# A Nanobody Against the Phosphocarrier Protein HPr: Side Chains at a Proline-Capped Helical Site

The target was the phosphocarrier protein HPr from Bacillota, a small protein that relays phosphoryl groups in bacterial sugar uptake. The binder was a nanobody, a single antibody domain that meets its target mainly through three loops, CDR1 to CDR3. Every structure and every change in binding described here was computed from models, not measured at the bench, and should be read as a prediction. Residues are numbered sequentially along each chain.

Target sequence: MHTVRLESRYGAADGLTPPIAAKIAECASKYKAHLSIVAGGRMTQIESLISVLSMDLRRGLPLTIVAEGPDAEAAAEDMRKLIEG

Starting nanobody, the first baseline: DVQLQASGGGSVQAGGSLRLSCVASQNLSINVAVGWYRQVPGSQRERVALIYAIYTFYAGSVEGRFTISRDNAKNSIYLQMNNLKPEDSAVYYCRAFYYDSYWGQGTQVTVSS

The predicted pose of the binder on its target:
């Protein structure tokens, strides 16, 4: 099992909106790796639109993207690009 | 085009309560997410509460004190704000996510100590 951790910052001006949350969930669904985001000392697994919406992400907030699985590097980089906007 | 009209703001002492209302000009369906944001001058707007279908989400600073609700028959969204604190003072905006997203006009909430 391969684990990748990428440091990032949330980029969207209006924070985490339902359209962006849907894109994050869709992005994660394309990979076999399990993706999580660590922000504010909390780890949230990206399992669904609902799990993503539970996060309180604001522009500039530092976070870590954690991906575990065979395609973890591709998953983490794709997610970082989306997160940074 | 969708119009949102927010109301219910005002001045209260710390510990007090207010109820904000927002009326949409188009039908609110289960797949339309709706929420409340607030802004202090000089800062970005921040998400306070969001309701999507049966799920509700809150900013940590208001959890346990604020309750978002919707009445789809009245095309209305509400924010019940209890145990208000001076740091809750802000202009509050409702927002709805149809195909595009729309903002209501702001309503001022002022909490004095």
């Amino acid at each position: 099992m391969h684990t990748v951790r990428l440091e990032s910052r949330y980029g969207a001006a209006d924070g985490l909106t339902p359209p962006i949350a849907a894109k994050i969930a869709e992005c994660a669904s394309k990979y076999k790796a399990h993706l999580s985001i660590v922000a504010g000392g909390r780890m949230t697994q990206i399992e669904s639109l609902i799990s993503v919406l539970s996060m309180d992400l604001r522009r500039g907030l530092p976070l870590t993207i954690v991906a575990e699985g065979p395609d973890a590097e591709a998953a983490a980089e794709d997610m970082r690009k989306l997160i940074e906007g | 085009d969708v119009q949102l009209q927010a109301s219910g703001g005002g001045s209260v002492q710390a510990g007090g309560s207010l109820r904000l209302s927002c009326v949409a000009s188009q039908n609110l369906s289960i797949n339309v997410a709706v929420g409340w944001y607030r802004q202090v001058p000089g800062s970005q707007r921040e998400r306070v509460a969001l309701i999507y279908a049966i799920y509700t989400f809150y900013a940590g600073s208001v959890e346990g004190r604020f309750t978002i609700s919707r009445d789809n028959a009245k095309n209305s969204i509400y924010l019940q704000m209890n145990n208000l604190k001076p740091e809750d003072s802000a202009v509050y905006y409702c927002r709805a996510f149809y195909y595009d997203s729309y903002w209501g006009q702001g309503t001022q909430v002022t909490v004095s100590s």

## The site and the starting interface

The site combined a nonpolar surface with charged surroundings. Target residues Pro18, Pro19, Leu49, Ile50, Leu53 and Ser54 lay in helices, while the neighboring loops supplied Ala13 to Thr17, Met55, Asp56, Arg58 and Arg59.

In the starting model, the nanobody's Ala33 (CDR1) and Leu50 (CDR2) sat against target Pro18, and Leu50 also reached Leu53. Tyr52, Tyr55 and Phe57, all in CDR2, covered the helix bearing Leu49, Ile50, Leu53 and Ser54. In CDR3, Phe97 lay on Thr17, Pro18 and Pro19, and Arg95 formed a salt bridge with Asp14. Two framework residues added polar contacts: Glu46 paired with target Arg58, and the Arg47 side chain hydrogen-bonded to the target backbone.

## Leucine 50 to methionine

This edit changed a CDR2 residue that rested on target Pro18 and Leu53. The variant was predicted to bind about as tightly as the baseline, which was kept. Met50 still touched Pro18 but no longer Leu53. Both side chains are nonpolar and similar in size, which probably explains the small effect.

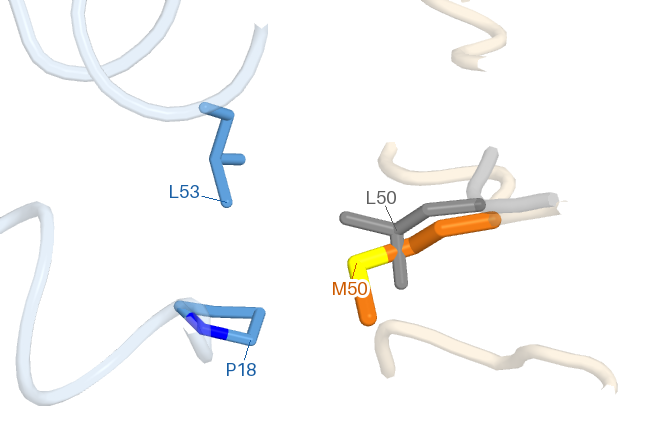
Leucine 50 to methionine, with target residues Pro18 and Leu53; the old side chain is gray, the new one orange and the target's residues blue. Only one of the repeated predictions is pictured each time, with dashes for its possible hydrogen bonds; the description keeps to bonds found in a majority of the models.

## Phenylalanine 57 to tryptophan

Phe57, also in CDR2, contacted target Ile50, Leu53 and Ser54. Its replacement by tryptophan was predicted to weaken binding greatly, and the baseline stood. The model did not settle on a reliable placement for the variant, so there were no new contacts to interpret. Tryptophan is larger than phenylalanine, and limited room beside the helix is a possible cause.

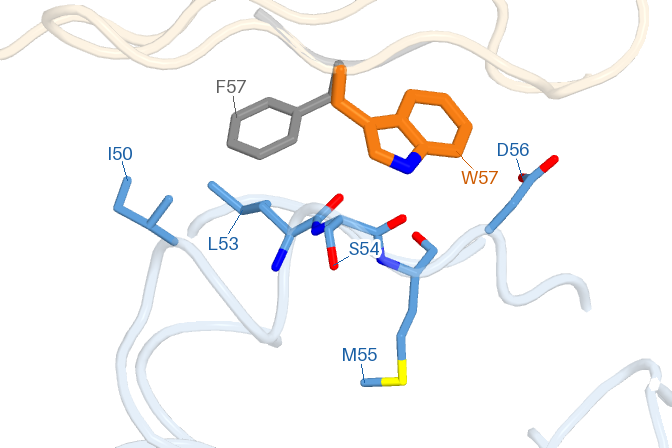
Phenylalanine 57 to tryptophan, with the variant laid onto the earlier design's pose, near target residues Ile50, Leu53, Ser54, Met55 and Asp56.

## Arginine 95 to leucine

Arg95, in CDR3, packed against target Asp14 and formed a salt bridge with it. With leucine there instead, the nanobody was predicted to bind more tightly, and this variant became the baseline. Leu95 lay on target Pro18. Elsewhere, the nanobody's Tyr37 packed on Thr17 and its side chain hydrogen-bonded to the backbone of Leu16, while Gln44 met Arg59. Phe57 lost Ile50, and Phe97 lost Thr17. Removing a long, charged side chain from a largely nonpolar surface may have been worth more than the salt bridge.

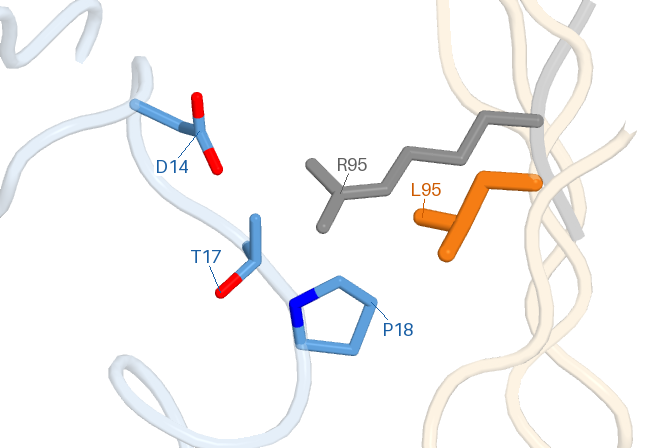
Arginine 95 to leucine, with target residues Asp14, Thr17 and Pro18.

## Tyrosine 55 to asparagine

Tyr55, in CDR2, touched target Ile50. Exchanging it for asparagine was predicted to leave binding essentially unchanged, so the edit was not carried forward. Asn55 kept the contact with Ile50 despite being smaller and not aromatic, which suggests that the ring contributed little here.

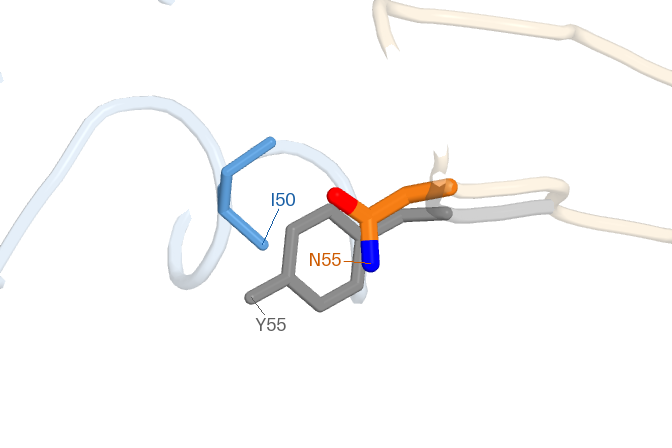
Tyrosine 55 to asparagine, with target residue Ile50.

## Serine 101 to histidine

Ser101, in CDR3, made only marginal contact with target Pro19. The histidine variant was predicted to bind far more weakly, and the baseline did not move. His101 packed fully against Pro19, and the nanobody's Trp103 gained a contact with target Asp14. More contact therefore did not mean better predicted binding; the bulkier side chain may have crowded a tight spot.

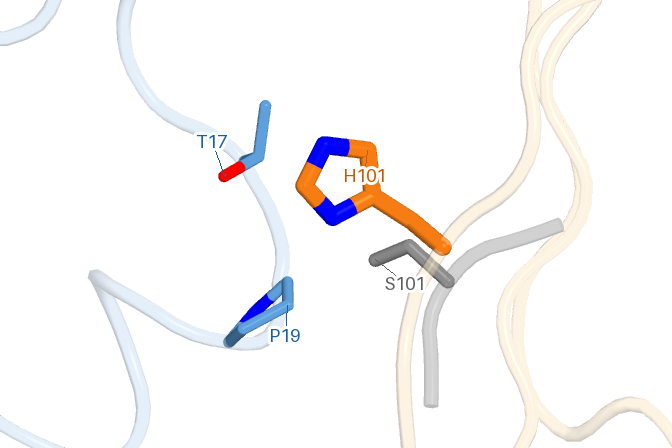
Serine 101 to histidine, with target residues Thr17 and Pro19.

## Leucine 95 to serine

In the baseline, Leu95 rested on target Pro18. Serine in its place was predicted to make no real difference, and leucine was retained. Ser95 had no lasting contact with the target. The nanobody's Phe57 regained Ile50 and Phe97 regained Thr17, while a backbone-to-backbone hydrogen bond between Arg45 and target Gly15 disappeared. The gains may have offset the losses, with leucine's own contact adding little.

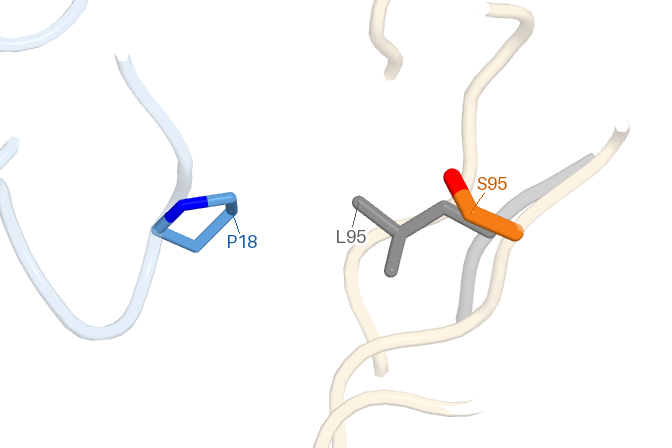
Leucine 95 to serine, with target residue Pro18.

## Alanine 33 to aspartate with leucine 95 to isoleucine

Both residues, Ala33 in CDR1 and Leu95 in CDR3, contacted target Pro18. Together the two edits were predicted to weaken binding severely, and neither was adopted. The model gave no dependable placement, leaving no contacts to compare. A charged aspartate beside a nonpolar proline is a likely problem, but the variant cannot separate its effect from that of isoleucine.

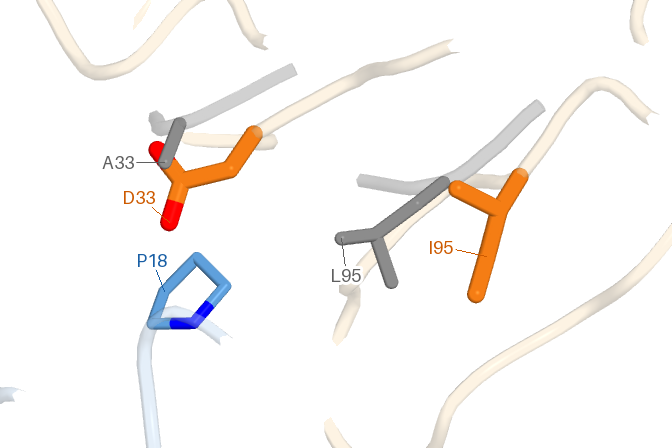
Alanine 33 to aspartate and leucine 95 to isoleucine, with target residue Pro18.

## Tyrosine 99 to glutamate

Tyr99, in CDR3, had no stable contact with the target. With glutamate at this position, the nanobody was predicted to bind more tightly, and the variant became the new baseline. Glu99 did not touch the target either, so the contacts do not explain the gain.

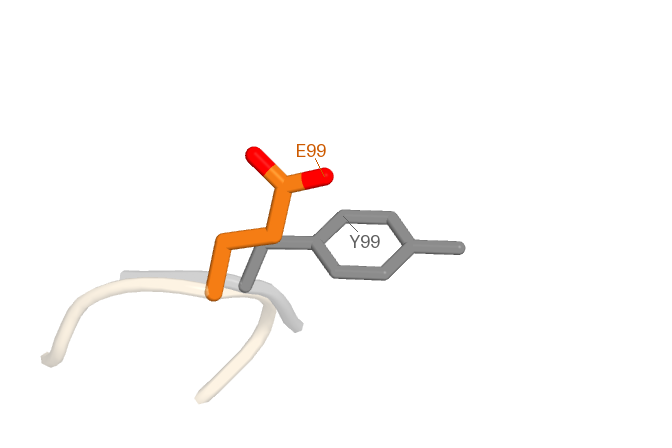
Tyrosine 99 to glutamate, where no target residue is close enough to be drawn.

## Phenylalanine 97 to glutamate

Phe97, in CDR3, covered target Pro18 and Pro19. The glutamate variant was predicted to bind more weakly, and phenylalanine stayed. Glu97 still lay on both prolines, and the backbone of the nanobody's Gly60 gained a hydrogen bond to target Asp56. Tyr37 lost Gly15, however, and Tyr52 lost Pro18. A charged side chain is probably a poorer partner for the two prolines than an aromatic ring.

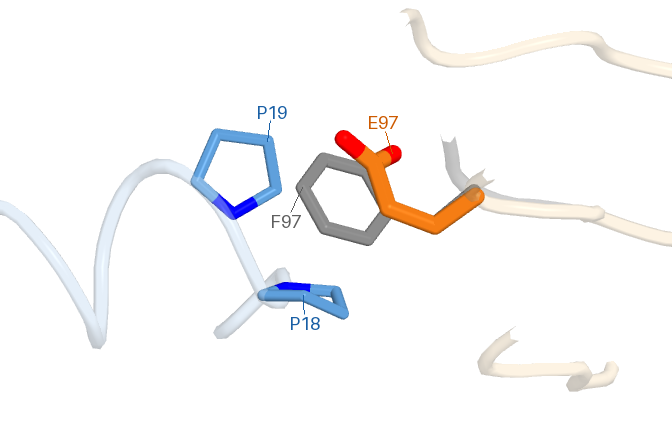
Phenylalanine 97 to glutamate, with target residues Pro18 and Pro19.

## Tyrosine 55 to asparagine with leucine 95 to tyrosine

In the current baseline, Tyr55 contacted target Ile50, while Leu95 only grazed Thr17. The paired edits were predicted to strengthen binding, and both entered the baseline. Asn55 kept Ile50, and Tyr95 packed on Thr17 and Pro18. The nanobody's Phe57 regained Ile50, although Trp103 lost Thr17. The larger, aromatic Tyr95 probably helped by covering more of the target, but the edits were not separated on this baseline, so the credit remains shared.

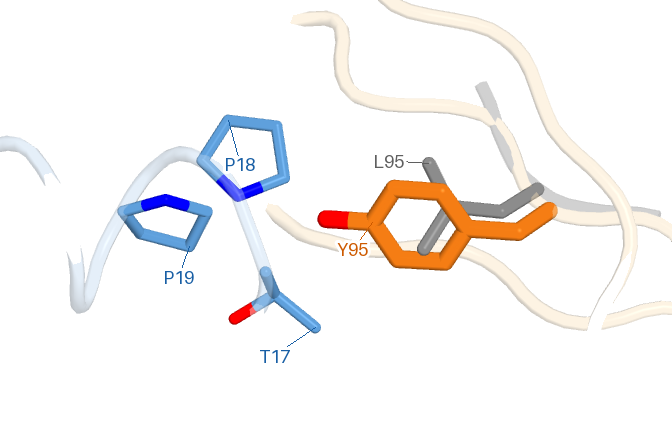
Leucine 95 to tyrosine, with target residues Thr17, Pro18 and Pro19.

## Alanine 33 to serine

Ala33 still sat against target Pro18. Changing it to serine was predicted to weaken binding, and alanine was kept. Ser33 had only a faint contact with Pro18, and the nanobody's Tyr95 lost Thr17. New contacts appeared from Gln44 to Ala13, from Trp103 to Thr17, and from the Gly60 backbone, by a hydrogen bond, to Asp56. Serine's polar hydroxyl probably suits the proline less well than alanine's methyl group.

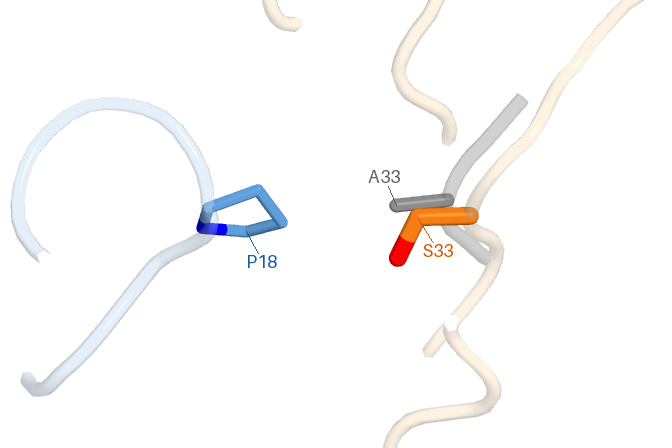
Alanine 33 to serine, with target residue Pro18.

## Phenylalanine 97 to isoleucine

Phe97 continued to cover target Pro18 and Pro19. Its exchange for isoleucine was predicted to weaken binding drastically, and the baseline remained in place. No trustworthy arrangement emerged from the model. Isoleucine is nonpolar but lacks the ring, so aromatic character may matter here as well as greasiness.

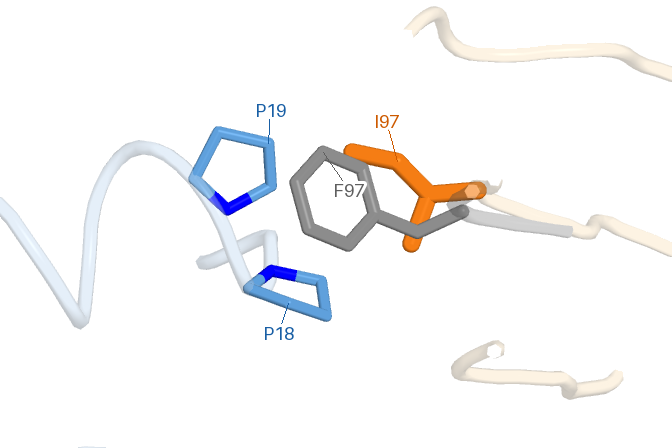
Phenylalanine 97 to isoleucine, with target residues Pro18 and Pro19.

## Leucine 50 to methionine on the current baseline

Leu50 again contacted target Pro18 and Leu53, now in a nanobody carrying Asn55, Tyr95 and Glu99. The methionine variant was predicted to bind with much the same strength, and leucine stayed. As before, Met50 held Pro18 and released Leu53. The similar nonpolar character of the two side chains remains the simplest explanation.

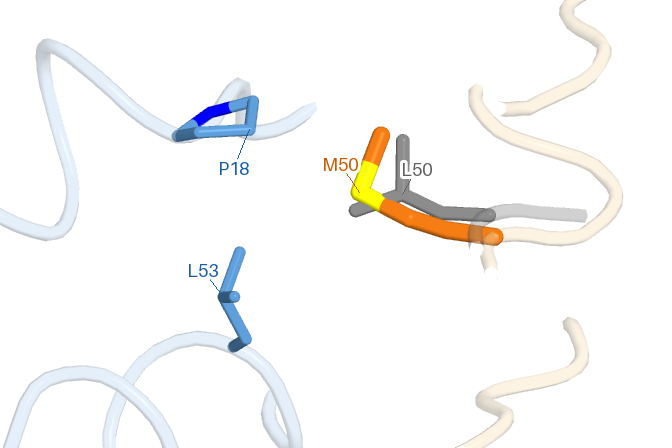
Leucine 50 to methionine, with target residues Pro18 and Leu53.

## Serine 101 to valine

Ser101 brushed target Pro19. Valine at this position was predicted to weaken binding by a wide margin, and serine was retained. Val101 packed against Pro19, but the nanobody's Tyr37 lost Gly15, and Arg45 lost both Asp14 and its backbone hydrogen bond with Gly15. Valine's extra bulk may have shifted the neighboring contacts.

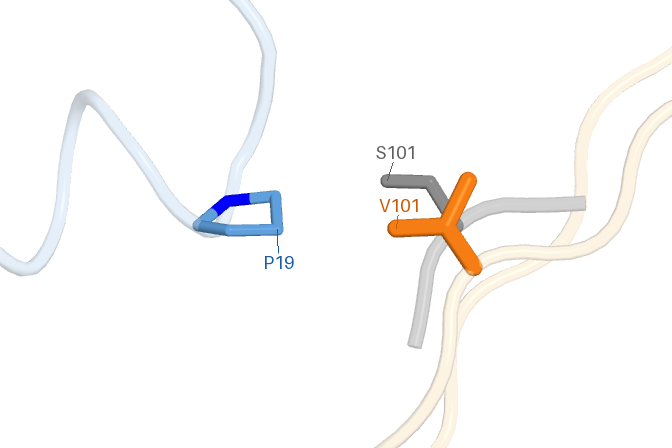
Serine 101 to valine, with target residue Pro19.

## Tyrosine 52 to alanine

Tyr52, in CDR2, touched target Pro18, Leu49, Ile50 and Leu53. Cutting it back to alanine was predicted to have little effect, and the baseline was unchanged. Ala52 kept only a slight contact with Leu53. The broad contact made by tyrosine therefore seems to have contributed little to the predicted binding.

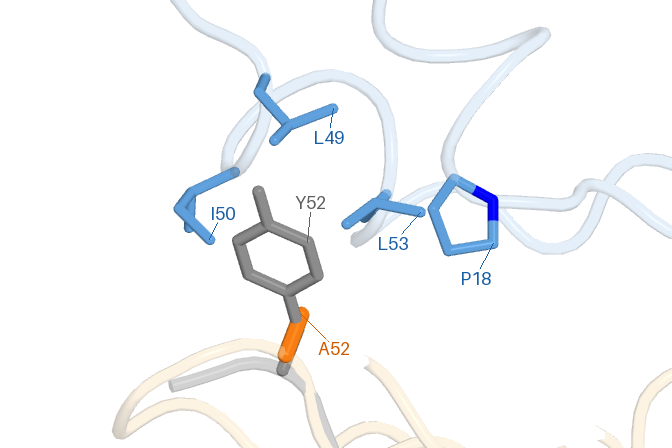
Tyrosine 52 to alanine, with target residues Pro18, Leu49, Ile50 and Leu53.

## Tyrosine 95 to tryptophan

Tyr95 packed against target Thr17 and Pro18. The tryptophan variant was predicted to bind far more weakly, and tyrosine kept its place. The model offered no reliable position for the variant. Since both side chains are aromatic, tryptophan's greater size is a plausible cause.

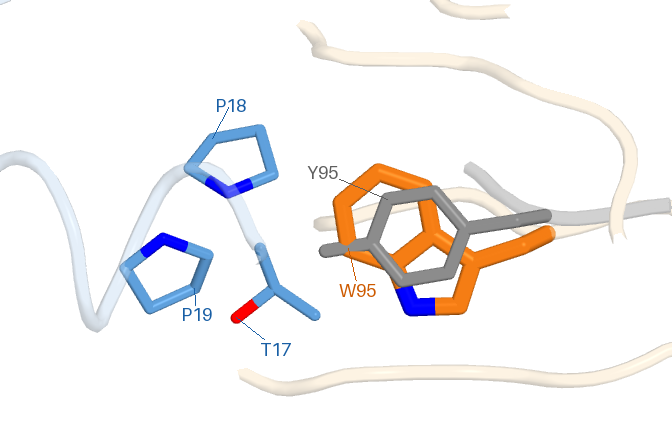
Tyrosine 95 to tryptophan, with target residues Thr17, Pro18 and Pro19.

## Tyrosine 95 to valine

This edit replaced the same contacts with Thr17 and Pro18 by those of a smaller, nonpolar side chain. It was predicted to weaken binding heavily and was not carried forward. Val95 made no lasting contact with the target. The nanobody's Glu46 formed a salt bridge with Arg58 and Phe97 gained Thr17, but Tyr37 lost Gly15, and Arg45 lost Asp14 and its backbone hydrogen bond with Gly15. Valine is probably too small to replace tyrosine's contacts, and the gains elsewhere did not compensate.

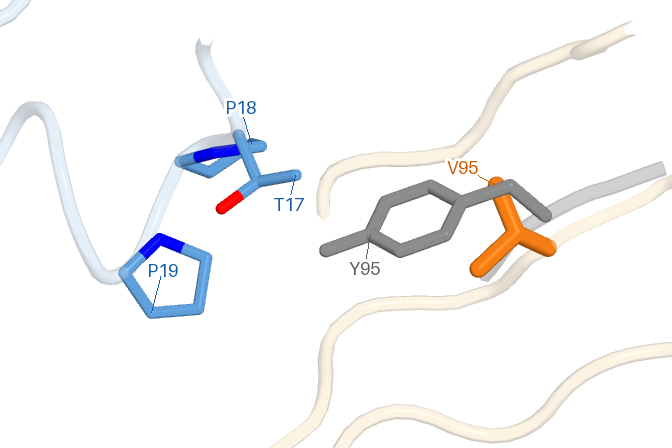
Tyrosine 95 to valine, with target residues Thr17, Pro18 and Pro19.

## Tyrosine 52 to phenylalanine

Tyr52 contacted target Pro18, Leu49, Ile50 and Leu53. Phenylalanine, which differs only in lacking the hydroxyl, was predicted to bind about equally well, and tyrosine remained. Phe52 kept the three helix contacts with Leu49, Ile50 and Leu53 but lost Pro18. The hydroxyl evidently mattered little to the prediction.

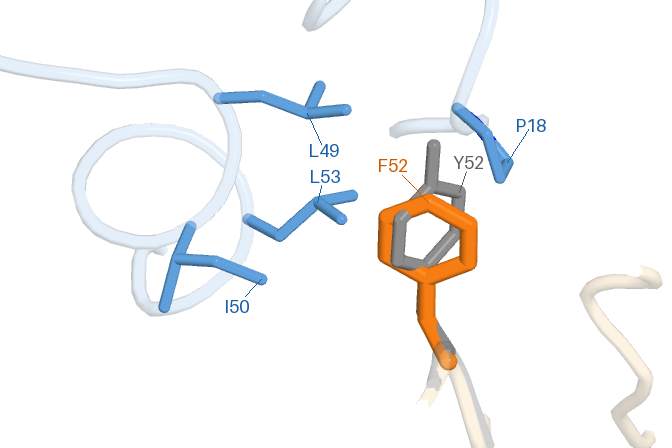
Tyrosine 52 to phenylalanine, with target residues Pro18, Leu49, Ile50 and Leu53.

## The best design

The best design was the baseline carrying Asn55, Tyr95 and Glu99. It was predicted to bind far more tightly than the starting nanobody, and its interface was modelled with confidence. The nanobody's Arg45 now formed a salt bridge with target Asp14, the residue that Arg95 had engaged at the start.

Best nanobody: DVQLQASGGGSVQAGGSLRLSCVASQNLSINVAVGWYRQVPGSQRERVALIYAINTFYAGSVEGRFTISRDNAKNSIYLQMNNLKPEDSAVYYCYAFYEDSYWGQGTQVTVSS

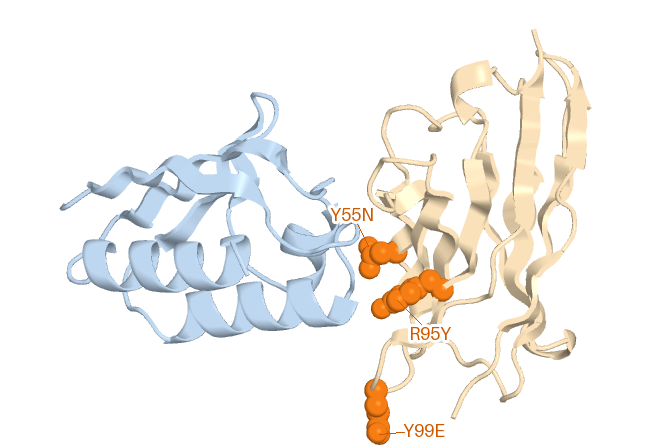
The whole final complex, with the target in pale blue, the binder in pale orange and the side chains that differ from the start as orange spheres.

## What this target wants from a binder

The predictions favor a close, largely nonpolar fit around target Pro18 and Pro19. Binder position 97 carries much of it and calls for phenylalanine: glutamate weakened predicted binding, and isoleucine did so more severely. Position 33 favors small, nonpolar alanine. Serine was worse there, and aspartate failed in a pair whose effects were not separated.

Position 95 favors tyrosine against Thr17 and Pro18, though it arrived together with Asn55. Leucine was better than arginine and about equal to serine on an earlier baseline, while tryptophan and valine were both much worse than tyrosine. Position 57 favors phenylalanine over tryptophan against the helix. Position 101 favors small serine, since histidine and valine each gained contact with Pro19 yet lost heavily.

Other positions appear tolerant. Leucine and methionine were nearly equal at 50, as were tyrosine, phenylalanine and alanine at 52. At 55, asparagine matched tyrosine when tested alone. Glutamate is favored over tyrosine at 99, for reasons the contacts do not reveal.

The framework residues Tyr37, Arg45 and Arg47 supply polar contacts around Asp14, Gly15, Leu16, Leu53 and Met55. They were never edited, so their importance is untested, but keeping them is the cautious choice. Above all, the predictions advise against charge facing the prolines and against added bulk at positions 57, 95 and 101, even where it brings more contact.